# A nanobody against DNA-binding protein G5P

The surface of DNA-binding protein G5P that this nanobody covered was made of several strands, their adjoining loops and a short stretch of helix. It offered a mixture of charged side chains, aromatic rings and exposed backbone.

Target sequence: MSVKVTVLKNEIDERGGSFKNDAGDNVEYTTRKQKAKLETGGFAYPFDVRLDKGQPGYPEGEYELDIESMLQVNKGVASLSKFTVLRPLHKAAPRAATP

Starting nanobody: EVQLLESGGGEVQPGGSLRLSCAASGFTVSRNSMSWYRQAPGKQREWVSTIQVSGSTYYAESVKGRFTISRDNAKNTLYLQMSSLRAEDTAVYYCAKRPDDDDIDNDSDDNNYWGQGTLVTVKP

All structures and effects on binding described here were computed, and however believable, none was measured. Each step made one replacement in the template, meaning the best design up to that point, and was judged against it. Residues are numbered sequentially along each chain, not by an antibody scheme, and CDR1, CDR2 and CDR3 are the nanobody's three binding loops.

## CDR3 and CDR1 along the strands

Step 1 was Ile104→Tyr in CDR3, where the isoleucine had a backbone hydrogen bond with the target's Arg50. Predicted affinity stayed about level, and the starting design remained the template. The tyrosine kept that bond and also lay against the target's Arg50 and Lys82. A backbone bond can survive a change of side chain, and the extra packing apparently added little.

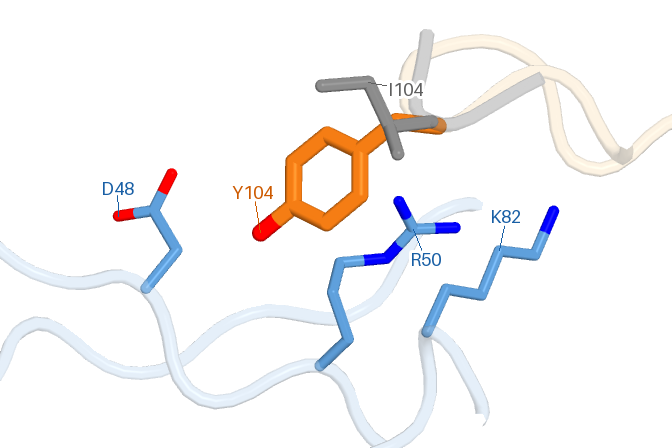
Ile104→Tyr beside target Asp48, Arg50 and Lys82, with the old side chain gray, the new one orange and target residues blue. Each close-up shows one of several predicted models, with close polar atoms joined by dashes; the text follows the consensus of the predictions, so the two can differ.

In step 2, Asn32→Ser shortened a CDR1 residue that hydrogen-bonded to the target's Asn74. No appreciable change in affinity was expected, so the asparagine stayed. Serine made no lasting contact with the target, which suggested that the original bond was worth little on balance, as is common when water can take a partner's place.

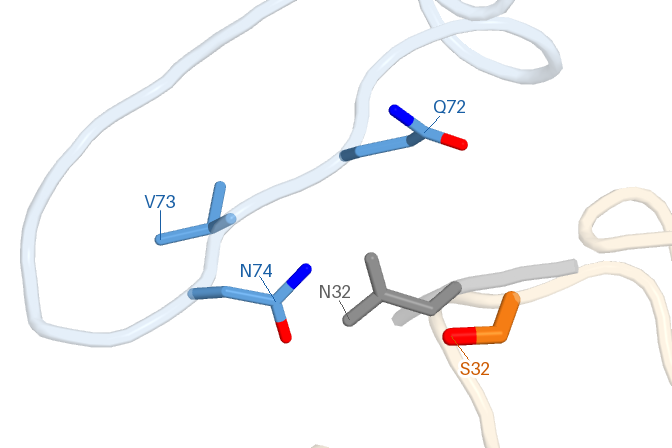
Asn32→Ser near target Gln72, Val73 and Asn74.

Step 3 tried Asp107→Gln in CDR3. The aspartate rested against the target's Thr31 and formed salt bridges with its Arg50 and Lys82. This replacement was expected to reduce affinity and was dropped. The variant could not be placed reliably on the target, so its contacts were unknown, but a neutral amide would probably serve two positive partners less well than a carboxylate.

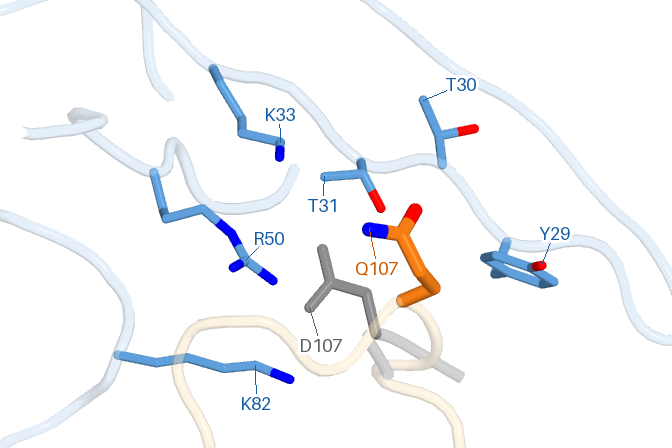
Asp107→Gln laid onto the earlier design's pose, with target residues including Thr31, Arg50 and Lys82.

Next door, step 4 made Asn106→Trp, at a residue with a backbone hydrogen bond to the target's Lys82. Modelled affinity was much the same, and the template stood. Tryptophan preserved the bond and met the target's Phe19 and Tyr29, while the binder's Asp107 gained a backbone-to-backbone bond with target Thr30. These added contacts did not explain the flat result.

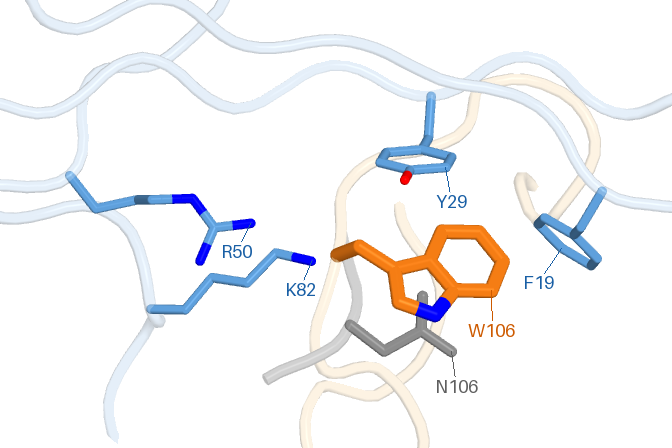
Asn106→Trp among target Phe19, Tyr29, Arg50 and Lys82.

## The target loop from Asp52 to Pro56

Step 5, Tyr58→Phe, removed the hydroxyl from a CDR2 ring that lay across the target's Gly54, Gln55 and Pro56. It was expected to enhance affinity, and the variant became the template. Phenylalanine covered the same residues. Elsewhere, the binder's Gln52 gained a hydrogen bond to target Asp52, and its Arg31 gained packing and a backbone-to-backbone bond with target Val73. The hydroxyl may have been costly to shield from water, or its removal may have let the loops settle more closely.

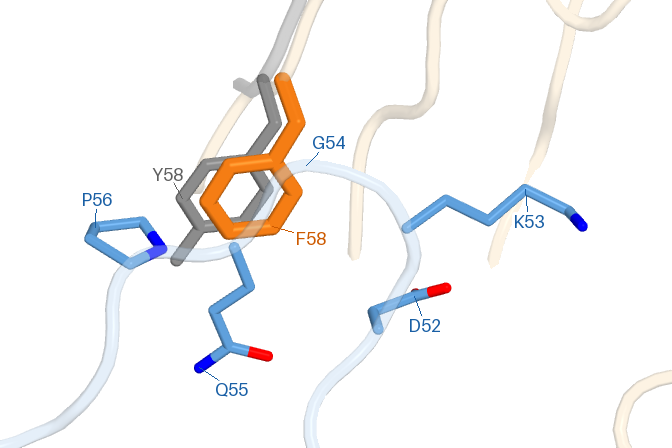
Tyr58→Phe against the target loop from Asp52 to Pro56.

## The surfaces around target Val73 and Lys82

In step 6, Arg31→His altered the CDR1 residue that now leaned on the target's Val73 and paired with its backbone. A large reduction in affinity was expected, and arginine was retained. No trustworthy arrangement of the complex emerged. Histidine is shorter and mostly neutral, so it plausibly lacked the reach that had let arginine bond to the backbone of target Glu68 and Leu71 in the starting design.

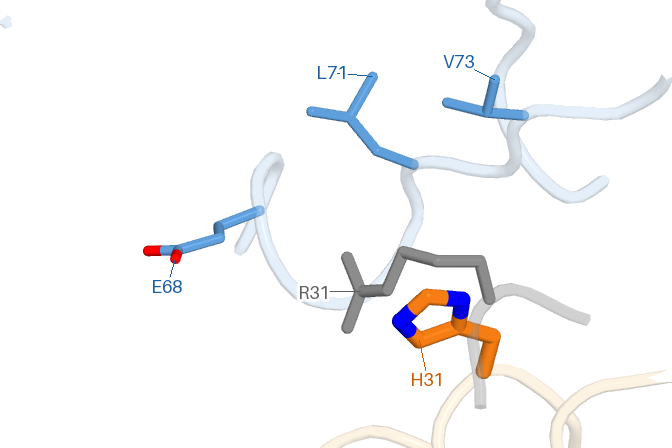
Arg31→His near target Glu68, Leu71 and Val73.

Step 7 returned to CDR3 with Asp107→Val, again replacing the aspartate that touched target Thr31 and bridged to target Arg50 and Lys82. Valine was expected to reduce affinity and was not kept. It sat against the target's Phe83 without the salt bridges. The binder's Asp102 and Asn106 also lost contacts with target Lys82, and its Arg31 lost the backbone bond to target Val73. Since both a polar and a nonpolar replacement fared worse, the missing negative charge was the likely common cause.

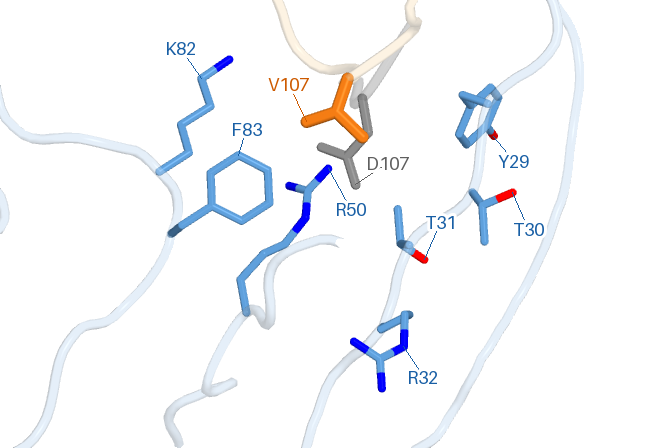
Asp107→Val with target residues including Thr31, Arg50, Lys82 and Phe83.

## CDR2 between the target's helix and Asp52

Step 8 introduced Val53→Pro, where the valine rested on Ser69 in the target's helix. The prediction was reduced affinity, so the template was unchanged. Proline only grazed that serine, and the binder's Arg31 lost its hold on target Val73. The binder's Gln52 switched from target Asp52 to Gln55, leaving binder Ser33 to bond with the aspartate. Proline restricts the backbone, and it may have shifted how CDR2 sat.

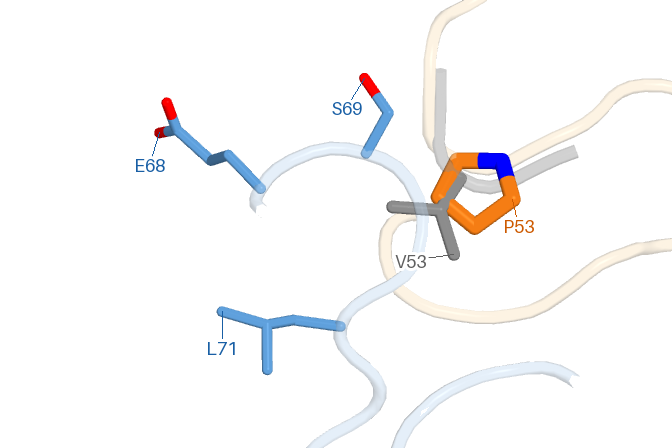
Val53→Pro beside target Glu68, Ser69 and Leu71.

Step 9, Gln52→Asn, took one methylene out of the binder side chain that hydrogen-bonded to the target's Asp52. This was expected to reduce affinity sharply, and glutamine stayed. The variant's position on the target was too uncertain for contacts to be read. Both residues end in an amide, so length was the probable issue: a hydrogen bond needs a suitable distance and angle as well as suitable chemistry.

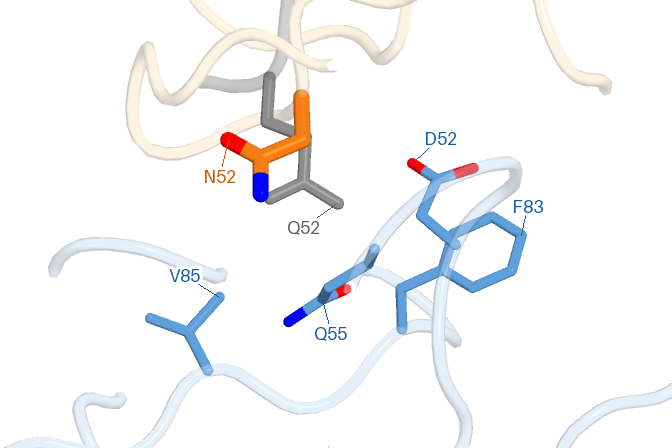
Binder Gln52→Asn with target Asp52, Gln55, Phe83 and Val85.

## The margins of CDR3

In step 10, Asp101→Asn neutralized a residue that had no persistent contact with the target. Enhanced affinity was expected, and the replacement joined Phe58 in the template. Asparagine had no persistent contact either, so direct interactions did not account for the gain. One possibility was that removing a charge eased repulsion within this aspartate-rich loop.

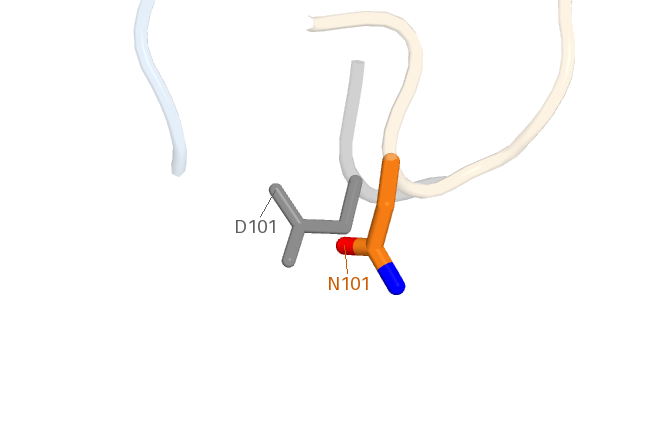
Asp101→Asn, with no target residue near enough to be drawn.

Step 11 made Tyr113→Phe at the far end of CDR3, another position without a regular partner on the target. The change was expected to reduce affinity and was set aside. Phenylalanine likewise found no partner, but the binder's Lys97 lost a hydrogen bond to target Asn74, and its Asp100 lost a salt bridge to target Lys75. The hydroxyl may therefore have helped to position other parts of the loop.

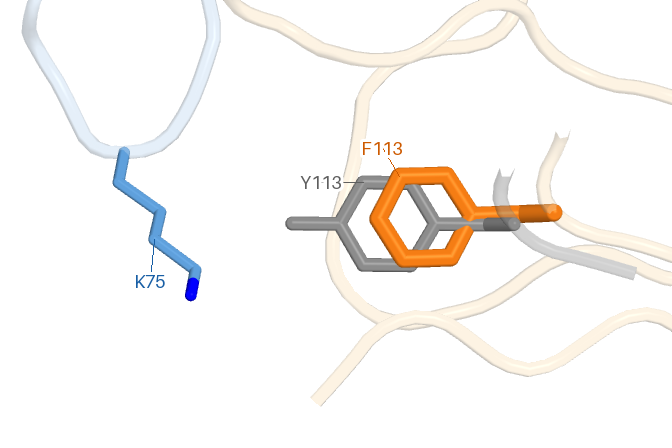
Tyr113→Phe with target Lys75.

## CDR1 beside the helix

Step 12 tried Arg31→Phe. In this template, the arginine hydrogen-bonded to the backbone of target Glu68 and Leu71, alongside its packing and backbone pairing with target Val73. Affinity was expected to fall, so arginine remained. Phenylalanine preserved the Val73 contacts but not the other bonds. Binder Val53 also left target Ser69, and binder Asp102 lost its salt bridge to target Lys82. Taken with histidine, this suggested that a ring could not stand in for arginine's long, hydrogen-donating side chain.

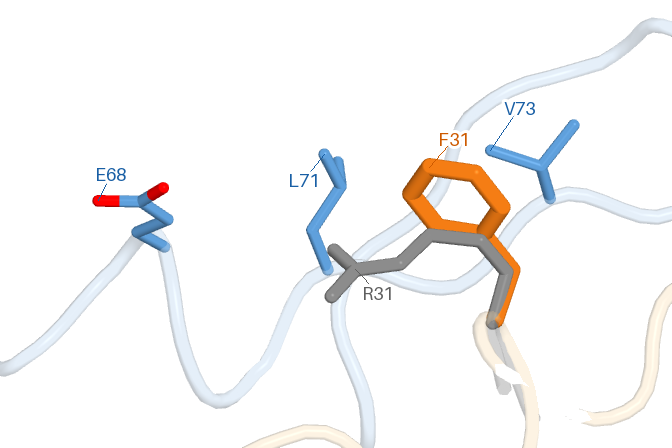
Arg31→Phe near target Glu68, Leu71 and Val73.

## The base of CDR3

Step 13 was Arg98→Thr. The arginine formed a salt bridge with the target's Asp52 and lay on its Phe83, while sitting near the like charge of its Lys53. The replacement was expected to reduce affinity greatly and was discarded. Threonine lost the bridge and scarcely reached the ring. The binder's Arg31, Lys97 and Asp100 lost polar contacts too, although its Ser33 and Gln52 found new ones. Arginine's charge and length together probably outweighed any repulsion from the lysine.

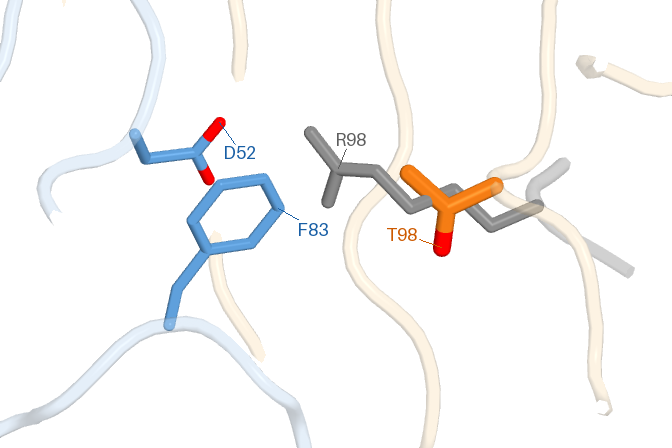
Arg98→Thr with target Asp52 and Phe83.

In step 14, Lys97→Glu reversed the charge of a residue that hydrogen-bonded to the target's Asn74. Predicted affinity dropped steeply, and lysine was kept. Glutamate held no stable contact, the binder's Asp100 came away from target Asn74 and Lys75, and its Asp102 lost the bridge to target Lys82. A carboxylate cannot donate lysine's hydrogen bond, and another negative charge may have distorted an already acidic loop.

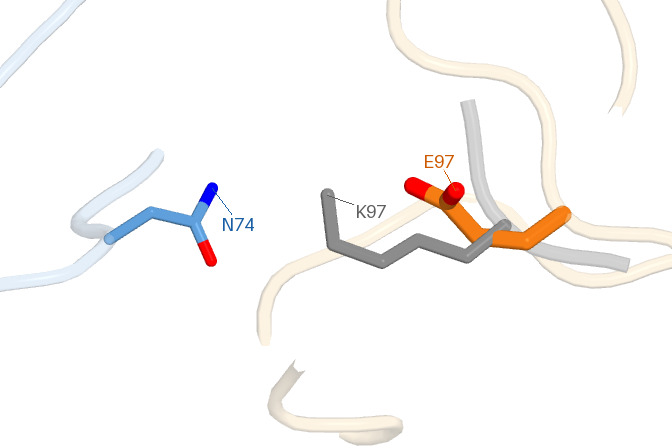
Lys97→Glu beside target Asn74.

Step 15 made Asp100→Leu, where the aspartate touched the target's Asn74 and formed a salt bridge with its Lys75. Leucine was expected to reduce affinity and was not carried forward. It still touched the asparagine but could not pair with the lysine, which pointed to the lost charge as the likely cost.

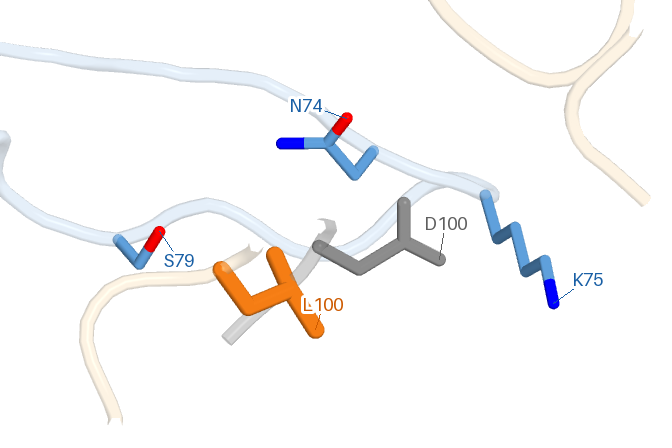
Asp100→Leu among target Asn74, Lys75 and Ser79.

## The tip of CDR2

Step 16, Ser54→Gly, removed a binder side chain that only brushed the target's Ser69 and Val85. It was expected to enhance affinity, and this variant became the template. The glycine formed a backbone-to-backbone hydrogen bond with target Ser69. Glycine allows backbone angles that other residues resist, and this freedom, or simply its small size, probably let the loop approach the helix.

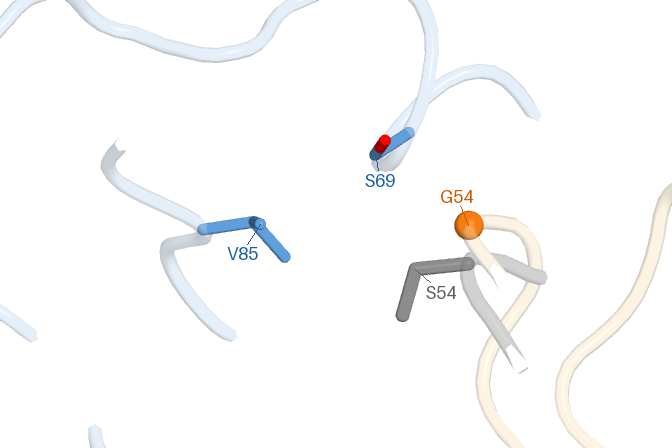
Binder Ser54→Gly near target Ser69 and Val85.

## The whole interface

The best design of the series carried Ser54→Gly + Tyr58→Phe + Asp101→Asn, which together were expected to enhance affinity greatly over the start. Its interface was predicted with confidence.

Final nanobody: EVQLLESGGGEVQPGGSLRLSCAASGFTVSRNSMSWYRQAPGKQREWVSTIQVGGSTFYAESVKGRFTISRDNAKNTLYLQMSSLRAEDTAVYYCAKRPDNDDIDNDSDDNNYWGQGTLVTVKP

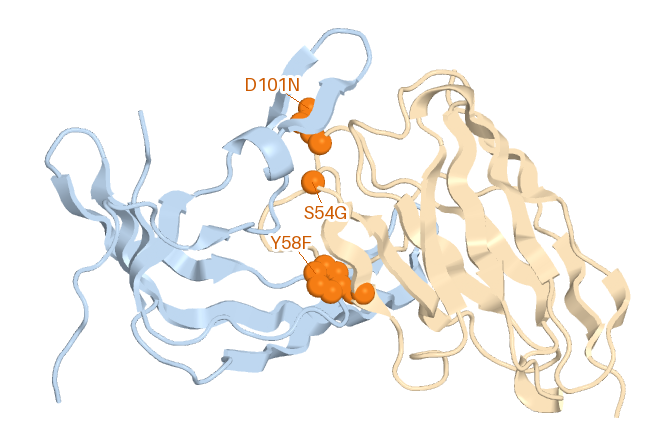
The whole final complex, with the target pale blue, the binder pale orange and side chains that differ from the start as orange spheres.

The predictions favored a binder that matched this target's charges locally. In CDR3, that meant Asp107 facing target Arg50 and Lys82, Asp100 near target Asn74 and Lys75, and Arg98 reaching target Asp52 and Phe83. They also favored long hydrogen-bond donors on the binder: Arg31 for the backbone of target Glu68 and Leu71, Gln52 for target Asp52, and Lys97 for target Asn74. CDR2 did best with Val53 and Gly54 against the helix and Phe58 across the target loop. Away from direct contact, the binder's Asn101 was preferred to aspartate, and its Tyr113 to phenylalanine.

The replacements to avoid most, by prediction, were histidine at binder position 31, shorter side chains at 52 and 98, and charge reversal at 97. Phenylalanine at 31, proline at 53 and loss of the acid at 100 or 107 were also disfavored. Larger aromatic residues at 104 and 106 added contact without a clear predicted benefit, so the models favored well-placed charge, sufficient reach and a close backbone fit over extra bulk.